Side-chain replacements in a minibinder against PLASTID REDOX INSENSITIVE 2

Target, chloroplastic PLASTID REDOX INSENSITIVE 2 from Mesangiospermae (possibly a single domain): MPVLKAGLCCVTWISQETERFRSHLLTKLSKKDLFGDSIDEVVGICTEIFSTFLHSEYGGPGTLLVIPFIDMADTINERGLPGGPQAARTAVKWAQRHVDKDWKEWNGEDSS

Starting binder, 69 residues: SKKELKETKRKLAKYFEYRIEKLRKSGKLSPKEANKLMNNIVRIFVFVKPEDMEEEAAQFERELDAIAQ

Predicted starting complex, target first:
Amino acid sequence: MPVLKAGLCCVTWISQETERFRSHLLTKLSKKDLFGDSIDEVVGICTEIFSTFLHSEYGGPGTLLVIPFIDMADTINERGLPGGPQAARTAVKWAQRHVDKDWKEWNGEDSS
Amino acid sequence: SKKELKETKRKLAKYFEYRIEKLRKSGKLSPKEANKLMNNIVRIFVFVKPEDMEEEAAQFERELDAIAQ
């Protein structure tokens, strides 16, 4: 299992997963009439928190926590930005559907 | 006060994450069941009104206790 060694493969996956998260969030939130000119800042907050979680706390399938998504909602609200709960809901729905699966695919565990 | 509420929410949410992870590791929850319970943490602390959070959290703790039996 080459990617279990950590290092360059792990950092590469985190960068790719973070971009998938960012792109999805931007696309979904752009369709809502809620964020206006704040959308880039909202997506940026969520993306930074998500990236930090992947780097510091995510340990593979079954270790996805939800504190990061609560933090997203709280941080958006603390900065006076709109739509914290809606951004957090969009973020956690994507993460639960994709993060463990994408990790397994990256590590070759889905080849069966 | 707002800061105190935020920190209380965070501590309680971390406690529920710990409870769910312990149940999953002991074989009492599948990954899908654990995800559902994790989503309930988000619902309670992001969507439930502040005045209802305490009752919702207490009800959730009773649900986790029942699963632990």

The target site comprised a loop (Gly62, Leu64, Leu65), a helical stretch with hydrophobic Val66, Ile67, Ile70 and Ala73 and acidic Asp71, Asp74 and Glu78, and another from Pro85 to Gln96. Two binder helices faced it, the first supplying positions 6 to 24 and the second 35 to 47; all higher numbers below belong to the target. Structures and binding effects alike came from prediction, not from laboratory tests. Each candidate was compared with the parent sequence, the best design at that point.

K6R/R10Q/V46K replaced Lys6 and Arg10, salt-bridged to target Glu78 and Asp71, and Val46, which lay against Ile70, Ala73 and Pro85. Under these replacements, predicted binding was far worse. The binder could not be placed reliably, so contacts offered no explanation, though burying lysine in a hydrophobic patch could be costly.

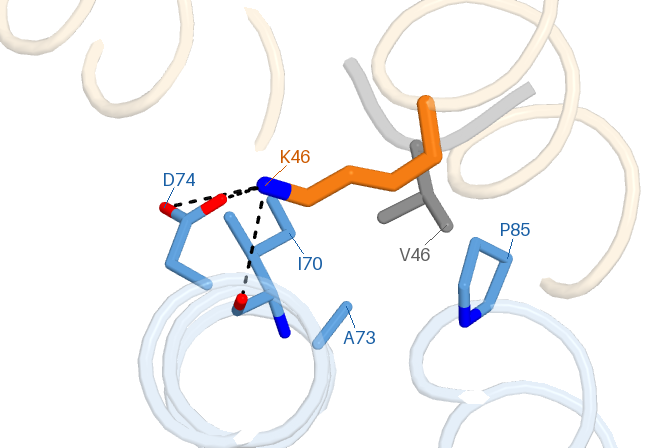
V46K near target Ile70, Ala73, Asp74 and Pro85, with the old side chain gray, the new one orange and target residues blue. Throughout, dashed lines are the polar contacts of just the one model drawn; the text goes by what most predictions agree on, which may be fewer bonds.

K14R/E17A/F47E changed Lys14, touching Ile67; Glu17, which lay along Leu65 to Ile67 and hydrogen-bonded to the Val66 and Ile67 backbone; and Phe47, resting on Pro85 and Arg89. The candidate was predicted to be a poorer binder. Arg14 still touched Ile67, Ala17 only grazed Val66, and Glu47 paired with Arg89 but left Pro85. The salt bridge apparently did not cover the losses.

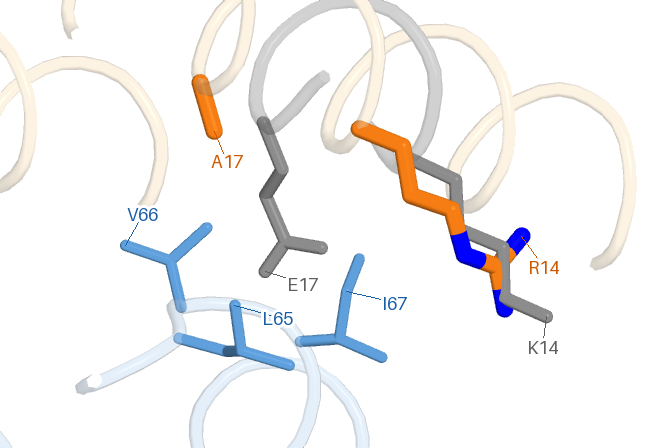
E17A and K14R beside target Leu65, Val66 and Ile67.

N35L replaced an asparagine that touched Gln96 and hydrogen-bonded to it through the backbone. It likely lost on binding. Leucine kept the contact without the bond, suggesting that this polar edge gained little from a hydrophobic group.

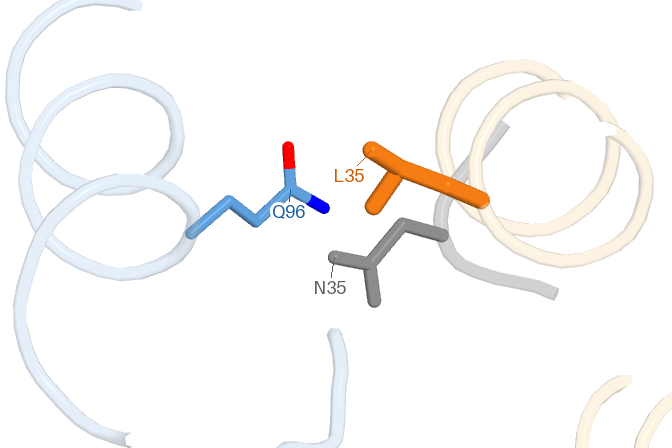
N35L beside target Gln96.

K14R was then tried alone, at the lysine touching Ile67. Predicted binding improved, and this became the parent sequence. Arg14 kept that contact and binder Ala13 also met Ile67, perhaps reflecting a snugger seating of the first helix.

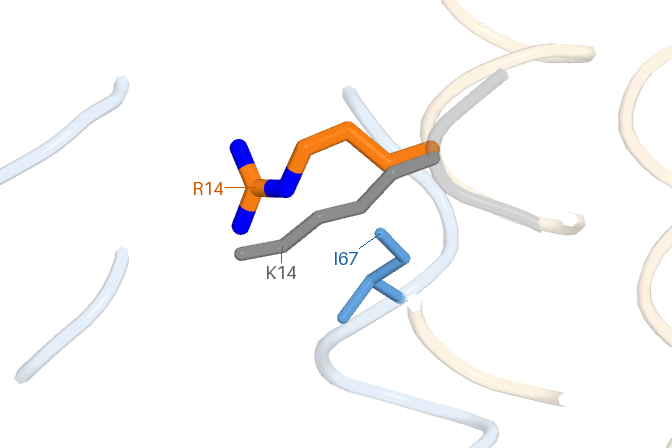
K14R beside target Ile67.

R14Y/N39F/F45W altered Arg14 on Ile67, Asn39, hydrogen-bonded to Gln96, and Phe45 on Ile70. The result was predicted to be a much poorer binder. Tyr14 and Trp45 kept their partners and Phe39 spread over Val92, Lys93 and Gln96, but Asn35 left Gln96 and Val46 left Ile70. The added bulk may have displaced the second helix.

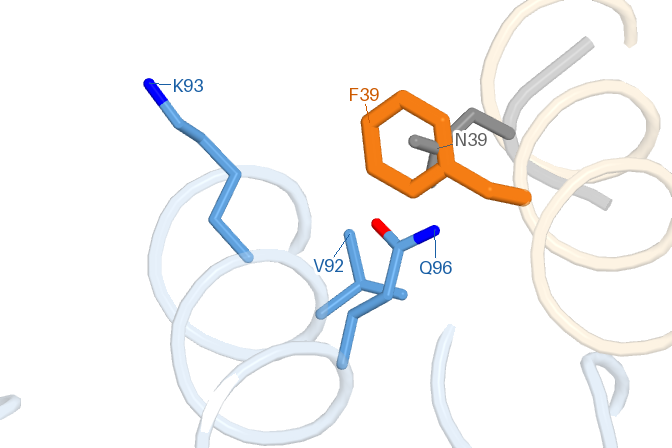
N39F among target Val92, Lys93 and Gln96.

E17S shortened the glutamate that bonded to the Val66 and Ile67 backbone. It likely lost heavily on binding. Ser17 touched only Leu64, and Ala13 lost Ile67. A carboxylate probably suited this spot because it could accept hydrogen bonds from exposed backbone amides at the start of the target helix.

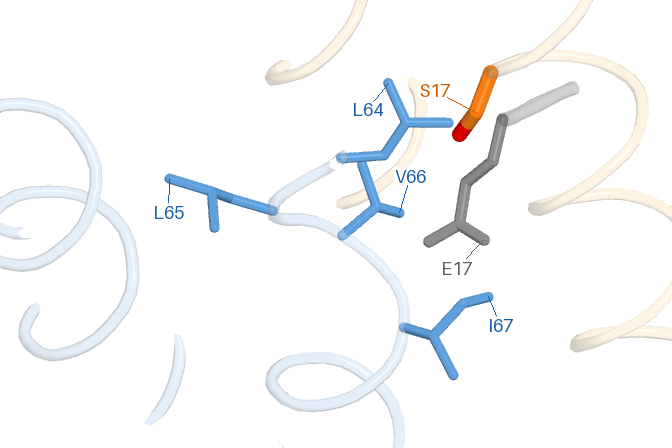
E17S near target Leu64, Leu65, Val66 and Ile67.

V46L enlarged the valine set against Ile70, Ala73 and Pro85. Computed binding was far worse. Leu46 retained Ala73 and Pro85 but not Ile70, and Ala13 again lost Ile67. The hollow seemed to need a more compact side chain.

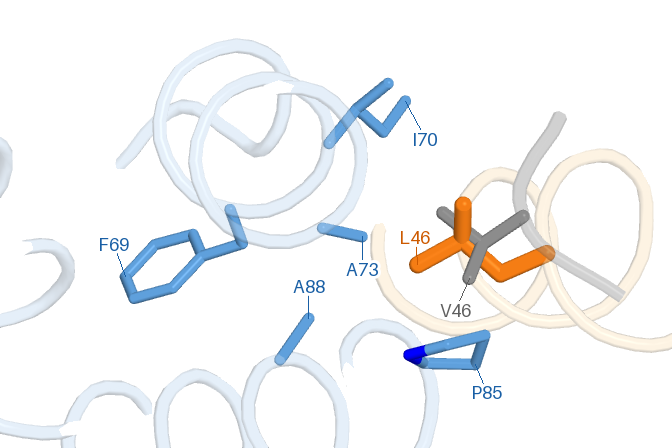
V46L among target Phe69, Ile70, Ala73, Pro85 and Ala88.

K6Y/R14Y/E17Y put tyrosines in place of Lys6, paired with Glu78, Arg14 on Ile67, and the backbone-bonding Glu17. This was predicted to leave a much poorer binder. Tyr6 bonded to Asp71, Tyr14 stayed on Ile67, and Tyr17 bonded to the Gly62 backbone, while Asn35 lost Gln96. Removing the position 17 carboxylate plausibly contributed.

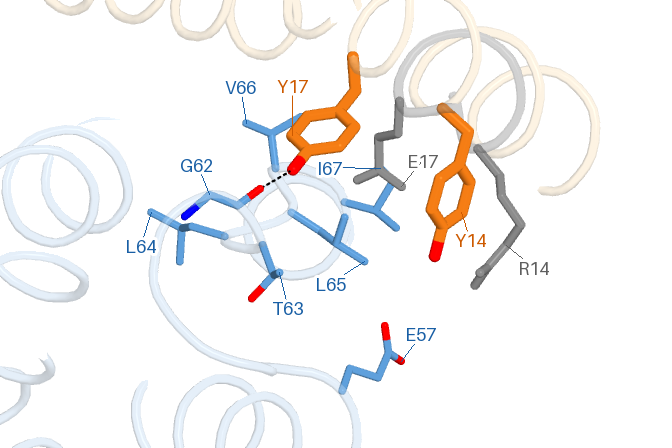
E17Y and R14Y near target Gly62 and Leu65 to Ile67.

R10Y/R14F/R43H replaced three arginines: Arg10 paired with Asp71, Arg14 touched Ile67, and Arg43 grazed Arg89. The candidate likely tied on binding and was not kept. Tyr10 covered Ile67 and Ile70 and bonded to Asp74, Phe14 stayed on Ile67, and His43 made no lasting contact. New packing may have offset the lost salt bridge.

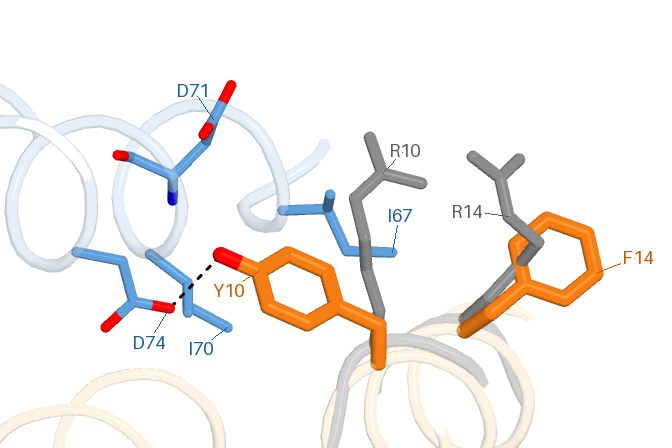
R10Y and R14F beside target Ile67, Ile70, Asp71 and Asp74.

N39E changed the asparagine bonded to Gln96. Predicted binding was essentially unaffected, and the parent sequence stayed. Glu39 only brushed Lys93 and Gln96, so the original bond appeared dispensable.

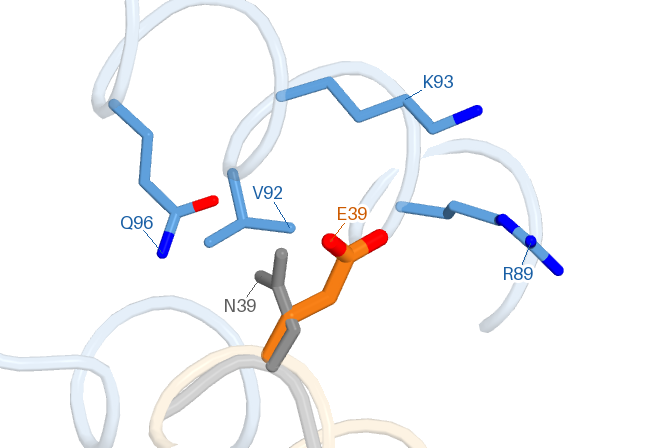
N39E near target Arg89, Val92, Lys93 and Gln96.

N39E/F45Y/F47E repeated that replacement and altered Phe45 on Ile70 and Phe47 on Pro85 and Arg89. A much poorer binder was predicted. Glu39 touched Lys93, Tyr45 kept Ile70, and Glu47 paired with Arg89 but abandoned Pro85. Since N39E alone was neutral, suspicion fell on the phenylalanine replacements, both of which added polarity at hydrophobic contacts.

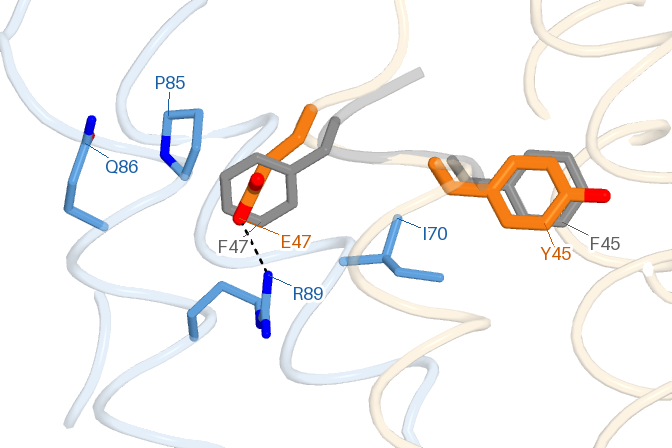
F47E and F45Y near target Ile70, Pro85, Gln86 and Arg89.

K6R/E17Y/F47D changed Lys6, paired with Glu78, Glu17 at the Val66 and Ile67 backbone, and Phe47 on Pro85 and Arg89. It likely lost badly on binding. Arg6 bridged to both Asp71 and Glu78 and Asp47 to Arg89, while Tyr17 turned to Gly62. The extra charge pairs seemingly could not replace the original backbone bonds and the Pro85 contact.

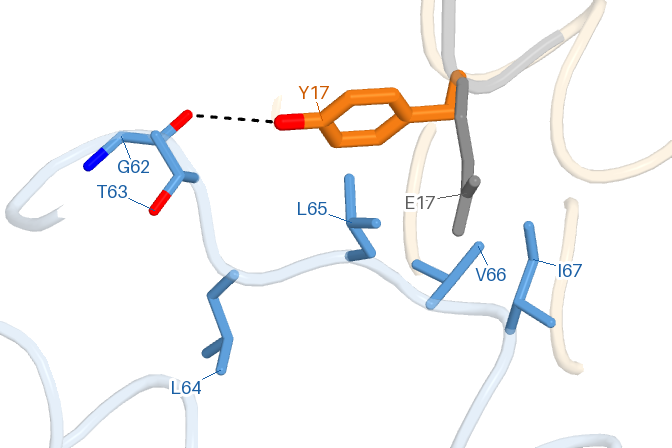
E17Y along target residues Gly62 to Ile67.

V42A trimmed a valine resting on Val66. Under this replacement, modelled binding was far worse. Ala42 still reached Val66, but Asn39 lost its bond to Gln96. Removing two methyl groups probably left the hydrophobic center underfilled.

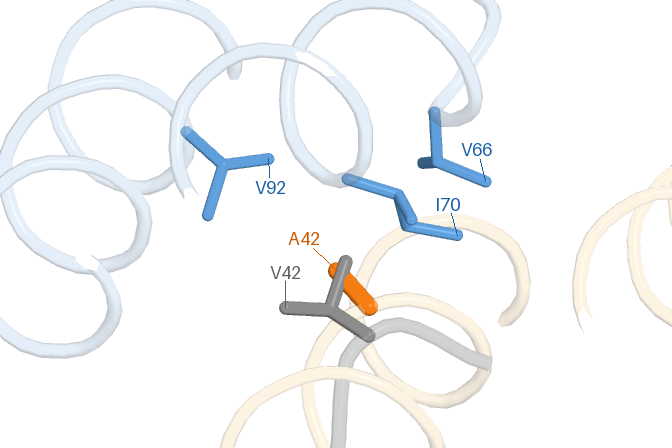
V42A among target Val66, Ile70 and Val92.

K6V/F45Y/V46A replaced Lys6, paired with Glu78, Phe45 on Ile70, and Val46 against Ile70, Ala73 and Pro85. It was predicted to make a poorer binder. Val6 touched Asp74 with no salt bridge, Tyr45 kept Ile70, and Ala46 scarcely reached Ala73 and Pro85. Alanine may have been too small, though the effects were not separated.

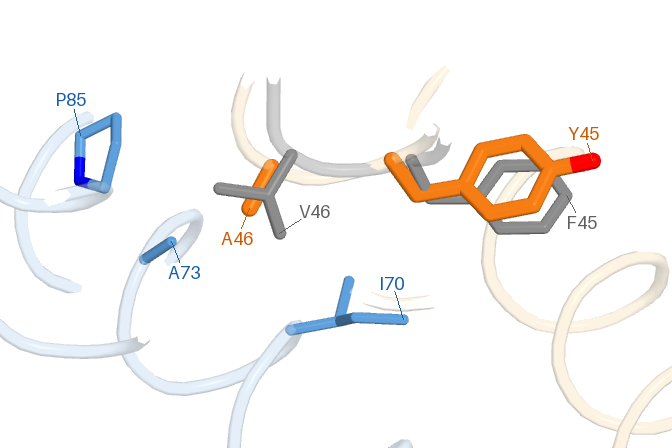
V46A and F45Y beside target Ile70, Ala73 and Pro85.

R24D reversed the charge of an arginine bonded to the Gly62 backbone. It likely tied on binding and was not adopted. Asp24 held no stable contact, suggesting that this peripheral bond mattered little.

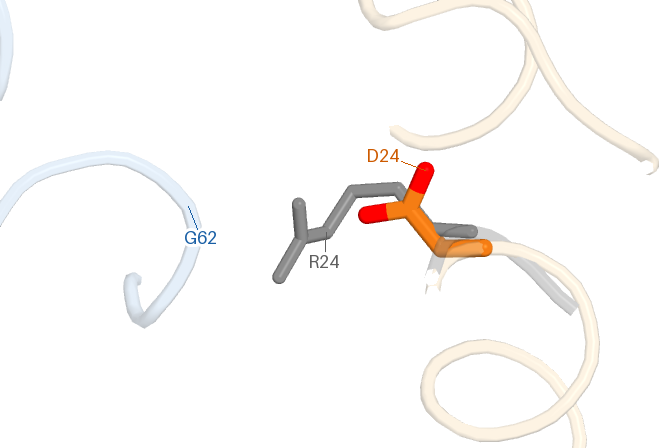
R24D near target Gly62.

A13G/E17D/V46T changed Ala13 on Ile67, Glu17 at the Val66 and Ile67 backbone, and Val46 against Ile70, Ala73 and Pro85. Predicted binding was better, and this became the parent sequence. Gly13 only skimmed the target, Asp17 kept the Val66 backbone bond, and Thr46, shaped like valine, kept Ala73 and Pro85. Binder Met38 gained Leu64 and Leu65, and Val42 gained Phe69. The shorter side chains at 13 and 17 may have let the binder settle closer, but no replacement could be credited individually.

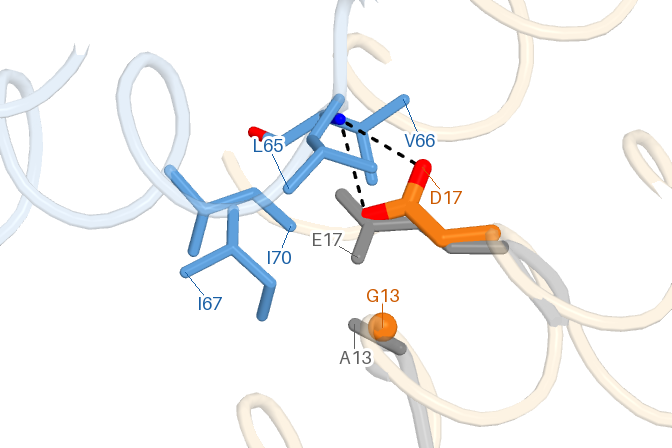
E17D and A13G beside target Leu65, Val66, Ile67 and Ile70.

The best design overall carried A13G/K14R/E17D/V46T, had a confidently modelled interface, and was predicted to bind better than the start.

Final binder: SKKELKETKRKLGRYFDYRIEKLRKSGKLSPKEANKLMNNIVRIFTFVKPEDMEEEAAQFERELDAIAQ

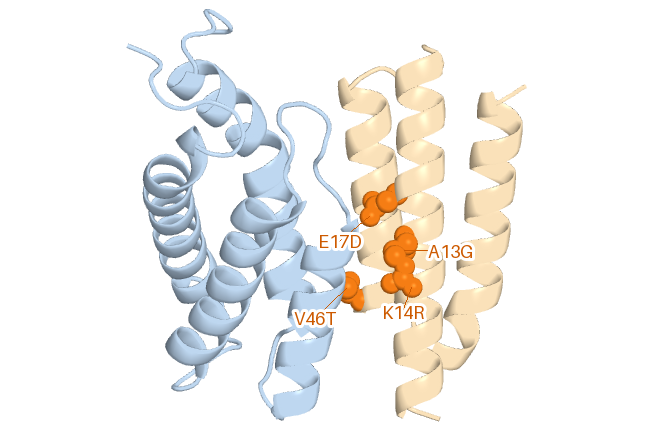
The final complex, with the target pale blue, the binder pale orange and side chains differing from the start as orange spheres.

The predictions favored a closely fitted hydrophobic center, with binder Met38, Ile41, Val42 and Phe45 over target Val66 and Ile70, and Phe47 on Pro85. Position 46 did best with compact, beta-branched valine or threonine, and position 17 with a carboxylate reaching the Val66 backbone. Arginine was preferred to lysine at 14, and asparagine to leucine at 35. Lys6, Lys9 and Arg10 complemented the target's acidic stripe, although a candidate with aromatics at 10 and 14 held level, and the hydrogen bonds from 24 and 39 seemed optional. The predictions argued against serine at 17, alanine at 42 and leucine at 46 and, less directly because other replacements accompanied them, against alanine or tyrosine at 17, lysine or alanine at 46, tyrosine or tryptophan at 45, and trading Phe47 for a salt bridge.